The target is the DUF6597 domain-containing transcriptional factor from Spirosomataceae.

Target sequence: MVFEHILPSPYLKPFVKRYLLLHFKVGQSEASFMKPYPPCPEQCLTFNPRTTLTSVNQHTDEIVNRTACYLSGQQVSRLNLHITNDYMMLKVVFHPGAMYRIFGVPLALITDQYVDAQSVIGNEIKTVNEQMANAVSYQQIINIAEAYL

Starting binder sequence: MTEYEKQKQELRDYMKENGFDVPDDLDFDDEDAVVKVLENSNDIAVMKALFMYEALYSMRMAMQ

In silico complex, binder last:
């Protein structure tokens, strides 16, 4: 299990508050749980280079698959999350306004949303996520993210 | 009760209900202490607690 908050390199400190690195292996059983809300008010870019999250609506059983890379802001909705084995996440937490300054993403686009990052900020991010999937260390994952930002 | 304190209490209750040995005086602002309480299992309860803790952490950081 890895759960670690990491400070950005000095040149990124004006834009990035911190990274969260999470790596968790579920045994033979798949995991499903309701994410507690309201969660966080911070704006984030999230990479899932291994397995991705699936949301399930409790009333309709509608399944919504999150993309491997997504943007998020303030979240208020409750969801059941389905996570399979070998869950790896790198979350980039931005200072207020930095996502607009770097990527042109307005806050209103990402409030209570998990927006496909490739669709909004370009196809390059898919390549970045594939590089993370092939990384041989957690430090290399951070280096890949910082080279992209 | 603030939303931060409500979420903190929800996380504490969840951890106790799922058999974690939670000190009554656990400081949720001390990440190392929280992770140490969670650090012994790869089961679903640890995973949910980690996501609940990240939400709590994010709320605290945003208030600064």
């Amino acid at each position: 299990m890895v759960f670690e908050h990491i400070l950005p390199s000095p040149y990124l400190k004006p834009f990035v508050k911190r990274y969260l690195l999470l790596h968790f292996k579920v045994g033979q059983s798949e995991a499903s749980f309701m994410k507690p809300y309201p969660p966080c008010p911070e704006q984030c870019l999230t990479f899932n280079p291994r397995t991705t999250l699936t949301s399930v609506n409790q009333h309709t059983d509608e399944i919504v698959n999150r993309t491997a890379c997504y943007l998020s802001g303030q979240q208020v909705s409750r969801l059941n999350l389905h996570i399979t084995n070998d869950y790896m996440m790198l979350k980039v937490v931005f200072h207020p306004g930095a996502m607009y300054r770097i990527f042109g993403v307005p806050l209103a686009l990402i409030t209570d949303q998990y927006v496909d990052a490739q669709s909004v900020i370009g196809n390059e991010i898919k390549t970045v996520n594939e590089q993370m999937a092939n990384a041989v260390s957690y430090q290399q994952i951070i280096n890949i993210a910082e080279a992209y930002l | 009760m603030t939303e931060y304190e409500k979420q903190k209490q929800e996380l504490r209750d969840y951890m106790k209900e799922n058999g974690f040995d939670v000190p009554d005086d656990l400081d949720f602002d001390d990440e190392d202490a929280v992770v140490k309480v969670l650090e012994n299992s790869n089961d679903i309860a640890v995973m949910k607690a980690l996501f609940m803790y990240e939400a709590l952490y994010s709320m605290r950081m945003a208030m600064q």

All structures and outcomes described here are computed, and none has been measured experimentally.

## Step 1: S58I

S58I replaces a serine in the binder's third helix that touches target Cys40 and hydrogen-bonds to target Glu42. The substitution is predicted to enhance binding and is carried forward. Ile58 meets the target's Pro38 and Glu42, and binder Phe51 and Met59 gain contacts with target Pro36 and Pro39, although binder Met61 loses its contacts. Nonpolar coverage of this proline-rich loop probably outweighs the lost hydrogen bonds.

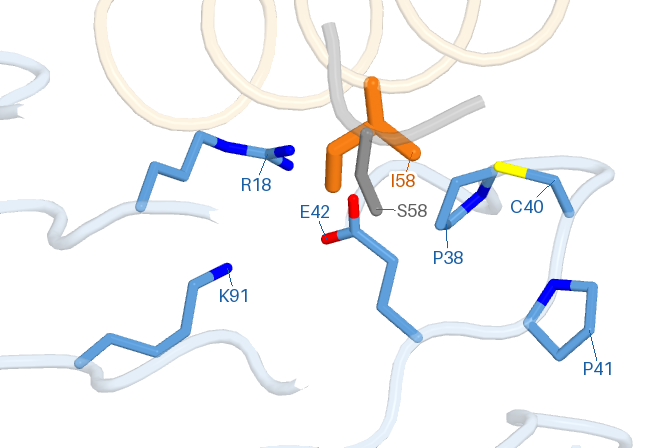
S58I near target Pro38, Cys40 and Glu42, with the old side chain gray, the new one orange and target residues blue. Throughout, dashed lines are the polar contacts of just the one model drawn; the discussion ignores those that don't recur across predictions.

## Step 2: F51Y

F51Y adds a hydroxyl to a third-helix ring that lies against target Phe33, Pro36, Leu81, Ile83 and Tyr87. The variant is classed as preserving predicted affinity, and the parent sequence is retained. Tyr51 keeps these neighbors except Tyr87, suggesting that the ring does the work here.

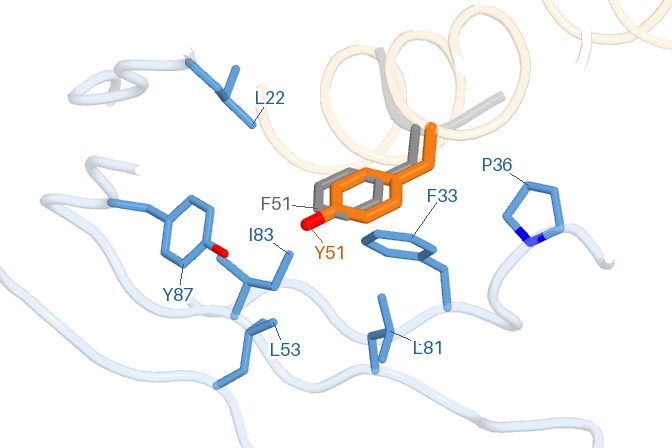
F51Y among target Phe33, Pro36, Leu81, Ile83 and Tyr87.

## Step 3: E31L and Y53F

E31L removes a second-helix glutamate that touches target Phe3 and hydrogen-bonds to His5, while Y53F alters a third-helix tyrosine that also meets Phe3. The binder bearing both is predicted to fall far short of the parent sequence. No reliable complex emerges. Leucine cannot make the side-chain hydrogen bond, a plausible cause, but the two effects cannot be separated.

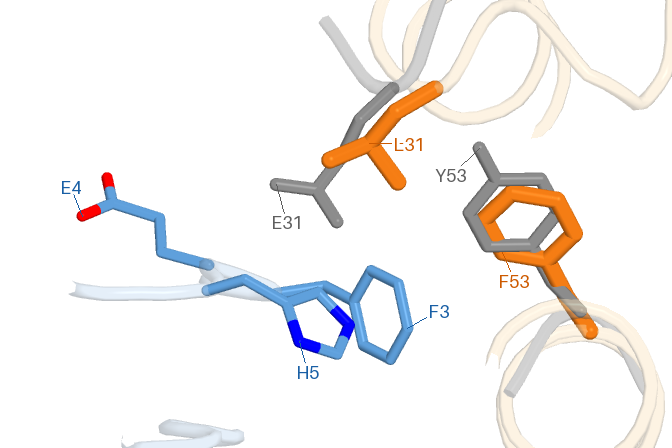
E31L and Y53F beside target Phe3, Glu4 and His5.

## Step 4: N42S and K48Q

N42S changes a binder loop residue that grazes target Val26 and Gly27, and K48Q changes a third-helix lysine resting against target Phe33. Together they are predicted to strengthen binding, and both enter the parent sequence. Ser42 forms a backbone-to-backbone hydrogen bond with Gly27, while Gln48 keeps Phe33 and hydrogen-bonds to the backbone of target Met34. Either bond could help fix the binder in place.

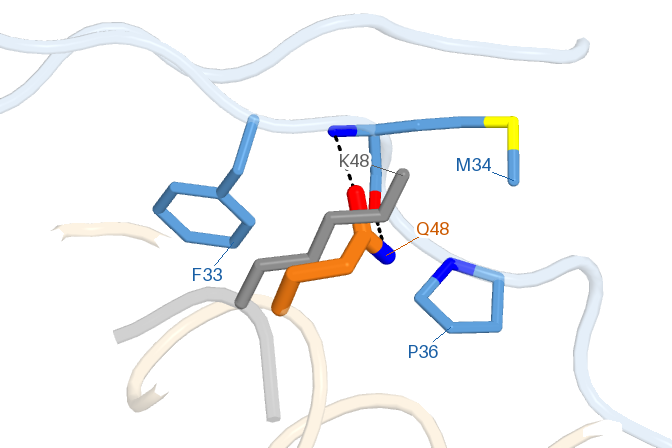
K48Q beside target Phe33, Met34 and Pro36.

## Step 5: F51Y

F51Y returns in the new background, where binder Phe51 touches target Phe33, Pro36 and Leu81. The variant is classed as raising predicted affinity and becomes the parent sequence. Tyr51 retains these contacts and adds target Lys35. Given the neutral result in step 2, the substitutions at 42 and 48 may have repositioned the ring so that tyrosine's extra reach becomes useful.

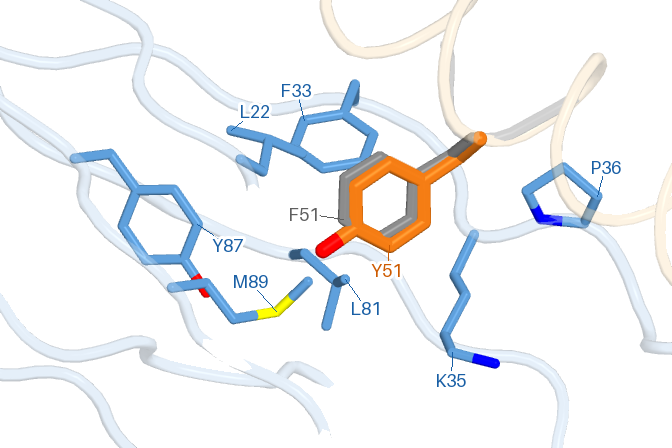
F51Y among target Phe33, Lys35, Pro36 and Leu81.

## Step 6: I44S and E54D

I44S and E54D shorten two third-helix residues. Ile44 contacts target Val26, Ala31, Ser32, Phe33 and Ile83. Glu54 forms salt bridges with target Arg18 and Lys91, hydrogen-bonds to His5 and touches Leu20. This binder is expected to perform far below the parent sequence. Ser44 offers only a hydrogen bond to the Ser32 backbone, and Asp54 keeps His5 and Lys91 and meets Phe3 but loses Arg18 and Leu20. Lost hydrophobic burial and shorter reach could both contribute.

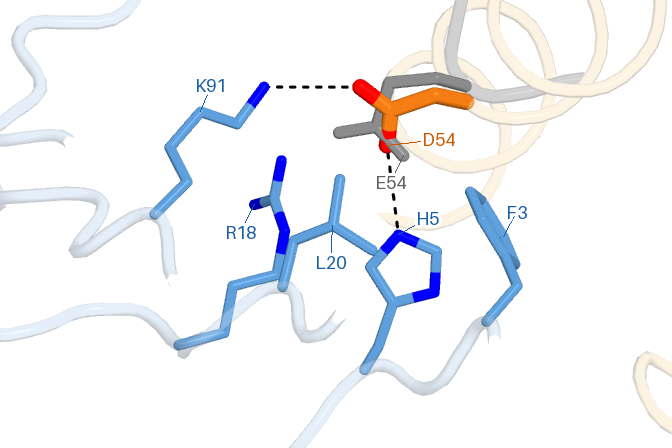
E54D among target Phe3, His5, Arg18, Leu20 and Lys91.

## Step 7: A62L

A62L enlarges a residue near the binder's C-terminus that only brushes target Cys40. The prediction is reduced binding. Leu62 merely skims target Pro41, while binder Ile44, Tyr51 and Glu54 lose their links to target Phe33, Lys35 and Lys91, respectively. The added bulk may shift the helix without burying useful surface.

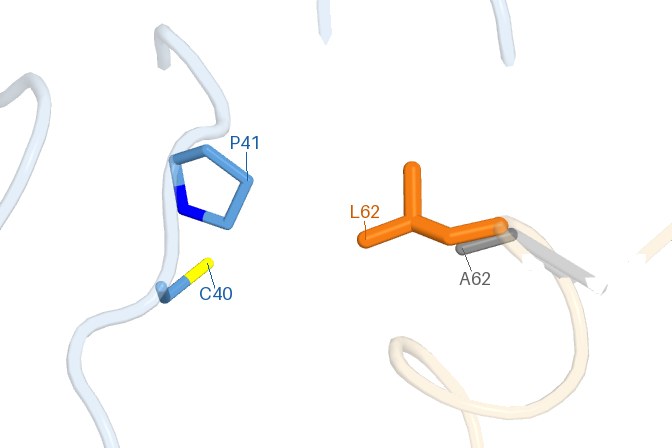
A62L near target Cys40 and Pro41.

## Step 8: M59Y

M59Y replaces a third-helix methionine lying against target Pro39. Predicted affinity is essentially preserved, and the parent sequence keeps methionine. Tyr59 covers the same proline, which apparently accepts either large side chain. The salt bridge from binder Glu54 to target Lys91 disappears without evident cost, so its loss alone is unlikely to explain step 7.

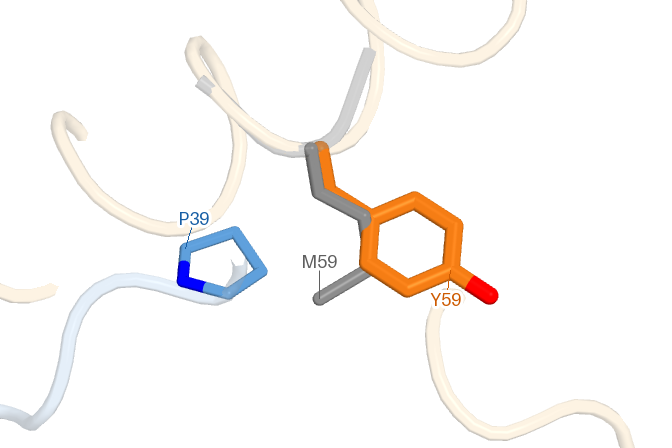
M59Y against target Pro39.

## Step 9: D43V

D43V alters the binder loop just before the third helix, where aspartate has only marginal contact with target Phe24. The variant is predicted to underperform the parent sequence by a wide margin. Val43 reaches target Val26, but neighboring Ile44 loses target Phe33 and Ile83. Aspartate often caps the start of a helix, and valine's inability to do so may unsettle Ile44.

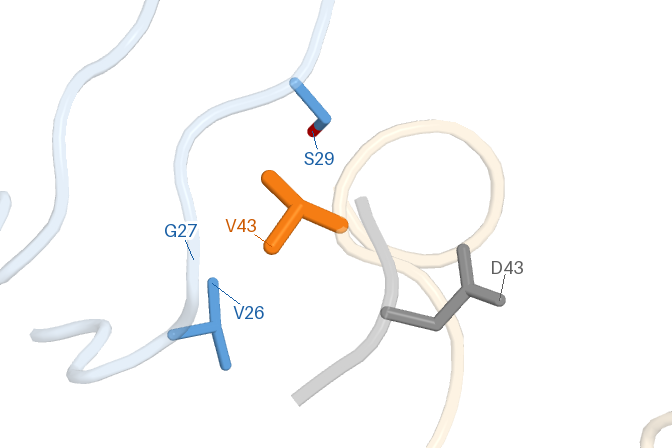
D43V near target Val26, Gly27 and Ser29.

## Step 10: D43E and Y51S

D43E lengthens the same loop aspartate near target Phe24, and Y51S removes the ring that meets target Phe33, Lys35, Pro36 and Leu81. Computed binding drops sharply. The binder cannot be placed with confidence. Serine would leave the aromatic site largely empty and glutamate is a poorer helix cap, so either may be responsible.

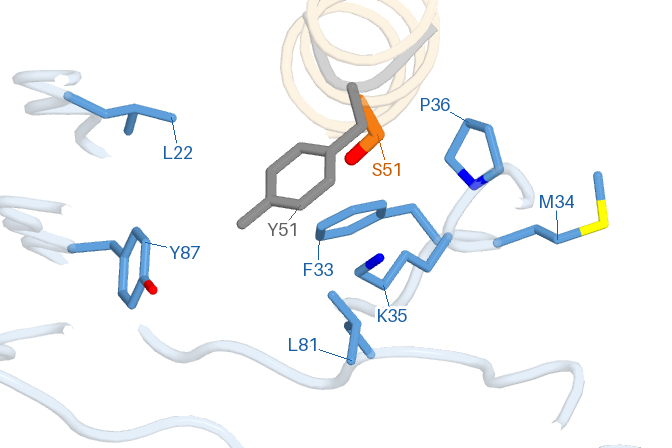
Y51S laid onto the parent sequence's pose, near target Phe33, Lys35, Pro36 and Leu81.

## Step 11: K8A and Y51F

K8A changes a first-helix lysine with no persistent target contact, while Y51F removes the hydroxyl from the ring beside target Phe33, Lys35, Pro36 and Leu81. The variant is classed as lowering predicted affinity. Ala8 likewise makes no steady contact, and Phe51 exchanges Lys35 for target Leu22. This agrees with the preference for tyrosine in step 5, although K8A may contribute.

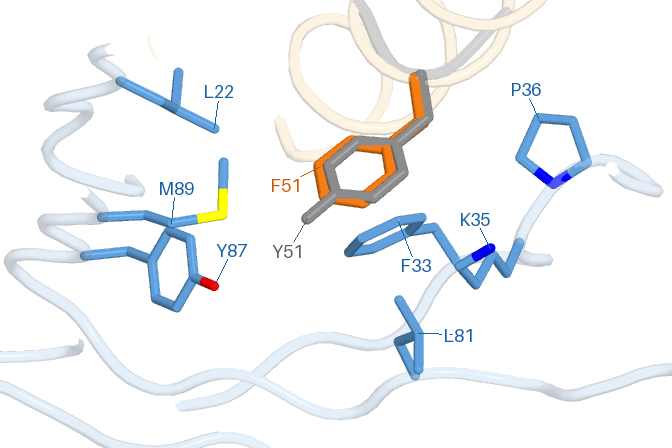
Y51F among target Leu22, Phe33, Lys35, Pro36 and Leu81.

## Step 12: V46I

V46I adds one carbon to a third-helix valine that sits against target Phe24. The resulting binder is predicted to be far weaker than the parent sequence. Its position on the target is uncertain. So large a response to a conservative substitution suggests a tight space, either at the interface or within the binder.

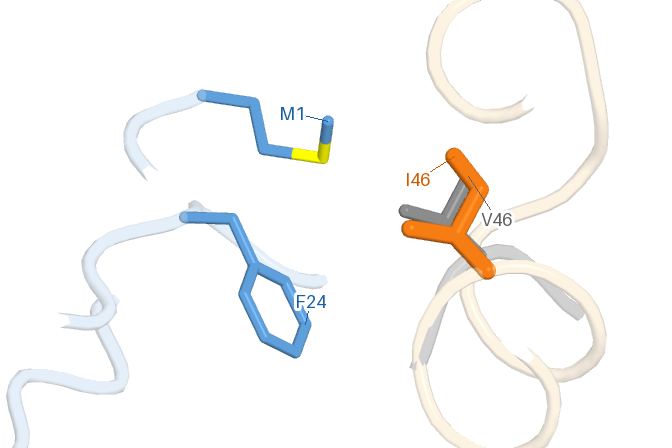
V46I near target Met1 and Phe24.

## Step 13: E31Y

E31Y replaces the binder glutamate that touches target Phe3 and hydrogen-bonds to both the side chain and backbone of His5. A large loss of binding is predicted. The model settles on no dependable arrangement. This single substitution shows that position 31 matters in itself, probably because a bulky phenol cannot reproduce the carboxylate's hydrogen bonds.

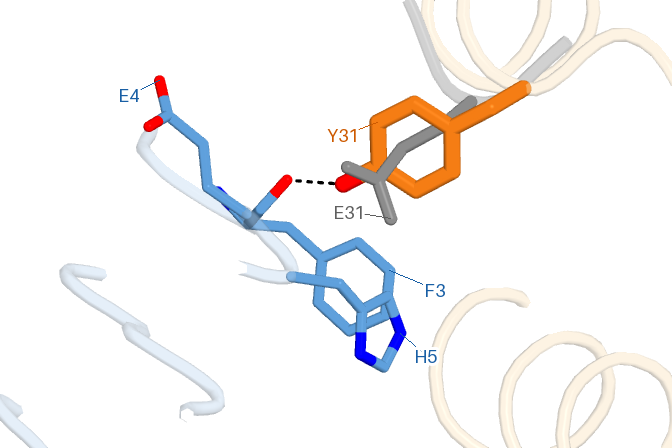
E31Y beside target Phe3, Glu4 and His5.

## Step 14: V46F

V46F puts an aromatic ring in place of the binder valine adjoining target Phe24. The variant is classed as greatly lowering predicted affinity. No credible docking results. Although two phenylalanines could in principle stack, this result and V46I both suggest little room for anything larger than valine.

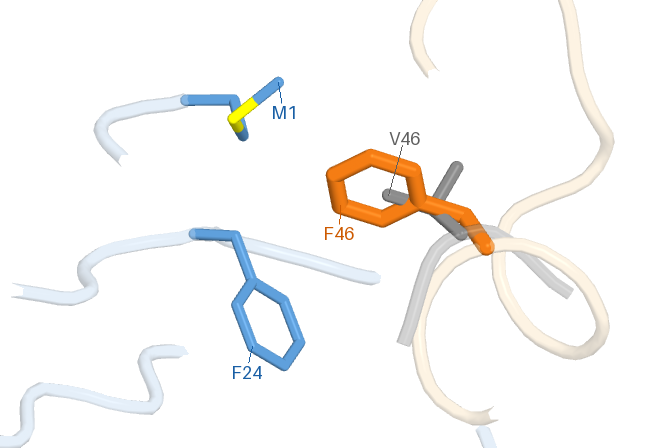
V46F near target Met1 and Phe24.

## Step 15: L38Y and S41N

L38Y changes a second-helix leucine that grazes target Met1, and S41N changes a binder loop serine at the fringe of target Phe24. The binder carrying both is expected to trail the parent sequence by far. Its placement is unresolved. The sparse original contacts do not explain this, and neither substitution can be singled out.

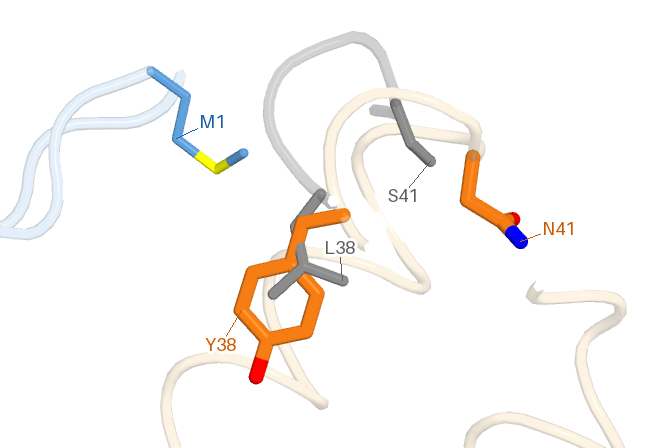
L38Y and S41N, with target Met1.

## Step 16: L38I

L38I swaps the same leucine, in faint contact with target Met1, for its isomer. Binding is predicted to weaken severely. Again there is no trustworthy complex to inspect. Since both isoleucine and the tyrosine-containing variant fare poorly, leucine's particular shape may be needed to seat the binder's helices against each other.

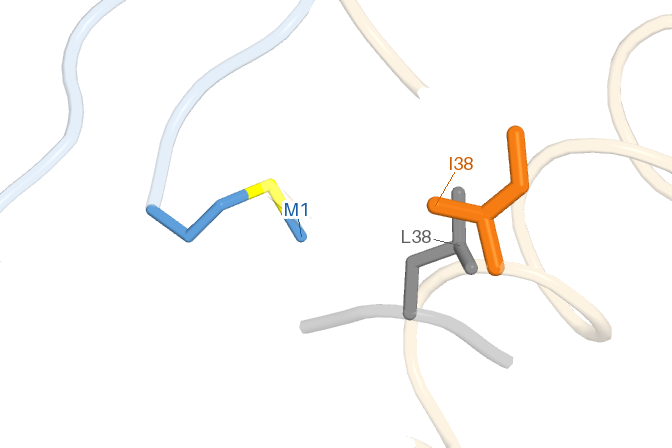
L38I near target Met1.

## Step 17: E31K and V35M

E31K reverses the charge of the binder's hydrogen-bond partner for target His5, and V35M lengthens a second-helix valine touching target Met1 and Phe3. Predicted affinity is much lower. Lys31 forms a salt bridge with target Glu4 and a hydrogen bond to the Phe3 backbone but abandons His5. Met35 keeps only Phe3, and binder Val46 moves from target Phe24 to Met1. The new polar contacts apparently cannot offset these losses, whose cause may lie in either substitution.

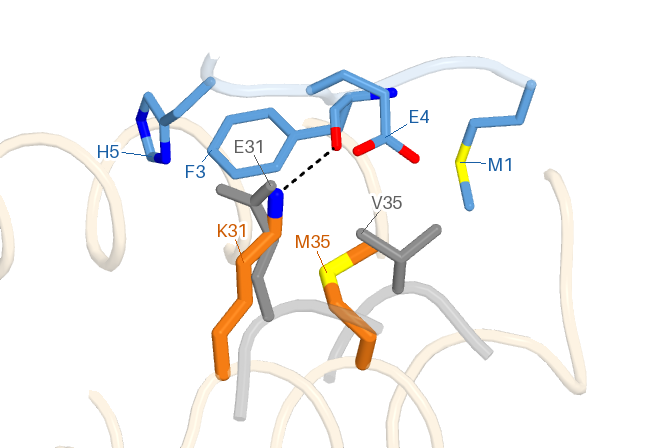
E31K and V35M beside target Met1, Phe3, Glu4 and His5.

## Step 18: E31A and A55L

E31A truncates the binder glutamate that engages target Phe3 and His5, while A55L enlarges a third-helix alanine lightly touching target Pro36 and Pro39. This binder is predicted to fare far worse than the parent sequence. No convincing binding mode is found. Loss of the His5 hydrogen bonds would fit every other variant at position 31, though Leu55 might also crowd the prolines.

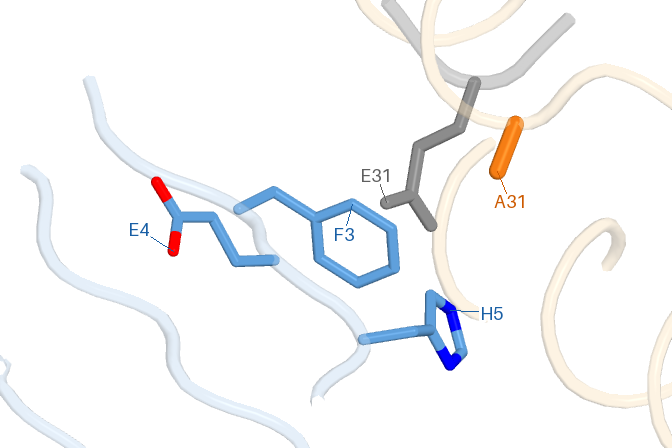
E31A beside target Phe3, Glu4 and His5.

## The resulting design

The best design is the one reached in step 5, carrying N42S, K48Q, F51Y and S58I. It is predicted to bind far better than the starting binder, with a confidently modelled interface.

Final binder sequence: MTEYEKQKQELRDYMKENGFDVPDDLDFDDEDAVVKVLENSSDIAVMQALYMYEALYIMRMAMQ

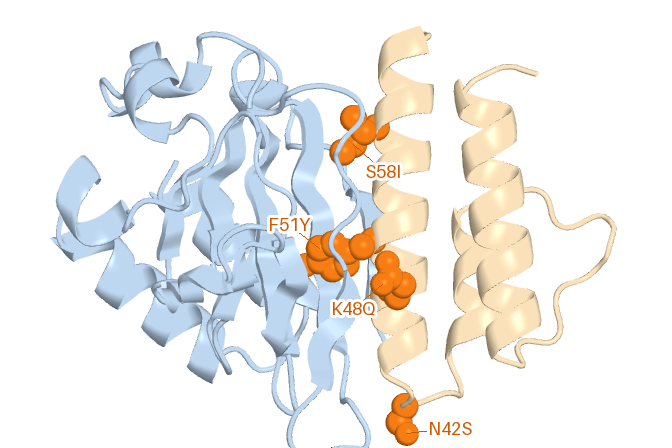
The whole final complex, with the target pale blue, the binder pale orange and the side chains that differ from the start as orange spheres.

## What the target wants from a binder

The predictions favor a helix that covers the target's hydrophobic strand residues with closely fitted side chains. On the binder, this means Ile44 and Met47 against target Phe33 and Ile83, a compact Val46 against Phe24, and an aromatic residue at 51, preferably tyrosine alongside Ser42 and Gln48. Binder Val35, Leu50 and Tyr53 surround target Phe3. The target's proline-rich loop favors isoleucine over serine at binder position 58 and accepts methionine or tyrosine at 59.

The favored polar contacts come from binder Glu31, which hydrogen-bonds to target His5, and Glu54, which reaches target His5, Arg18 and Lys91. Binder Ser42 and Gln48, tested only together, add hydrogen bonds to the target's backbone.

The predictions argue against replacing binder Glu31, enlarging Val46 or Ala62, and shortening Ile44 and Glu54 together. They also favor keeping Leu38 and Asp43, which hardly touch the target but may maintain the shape on which the interface depends.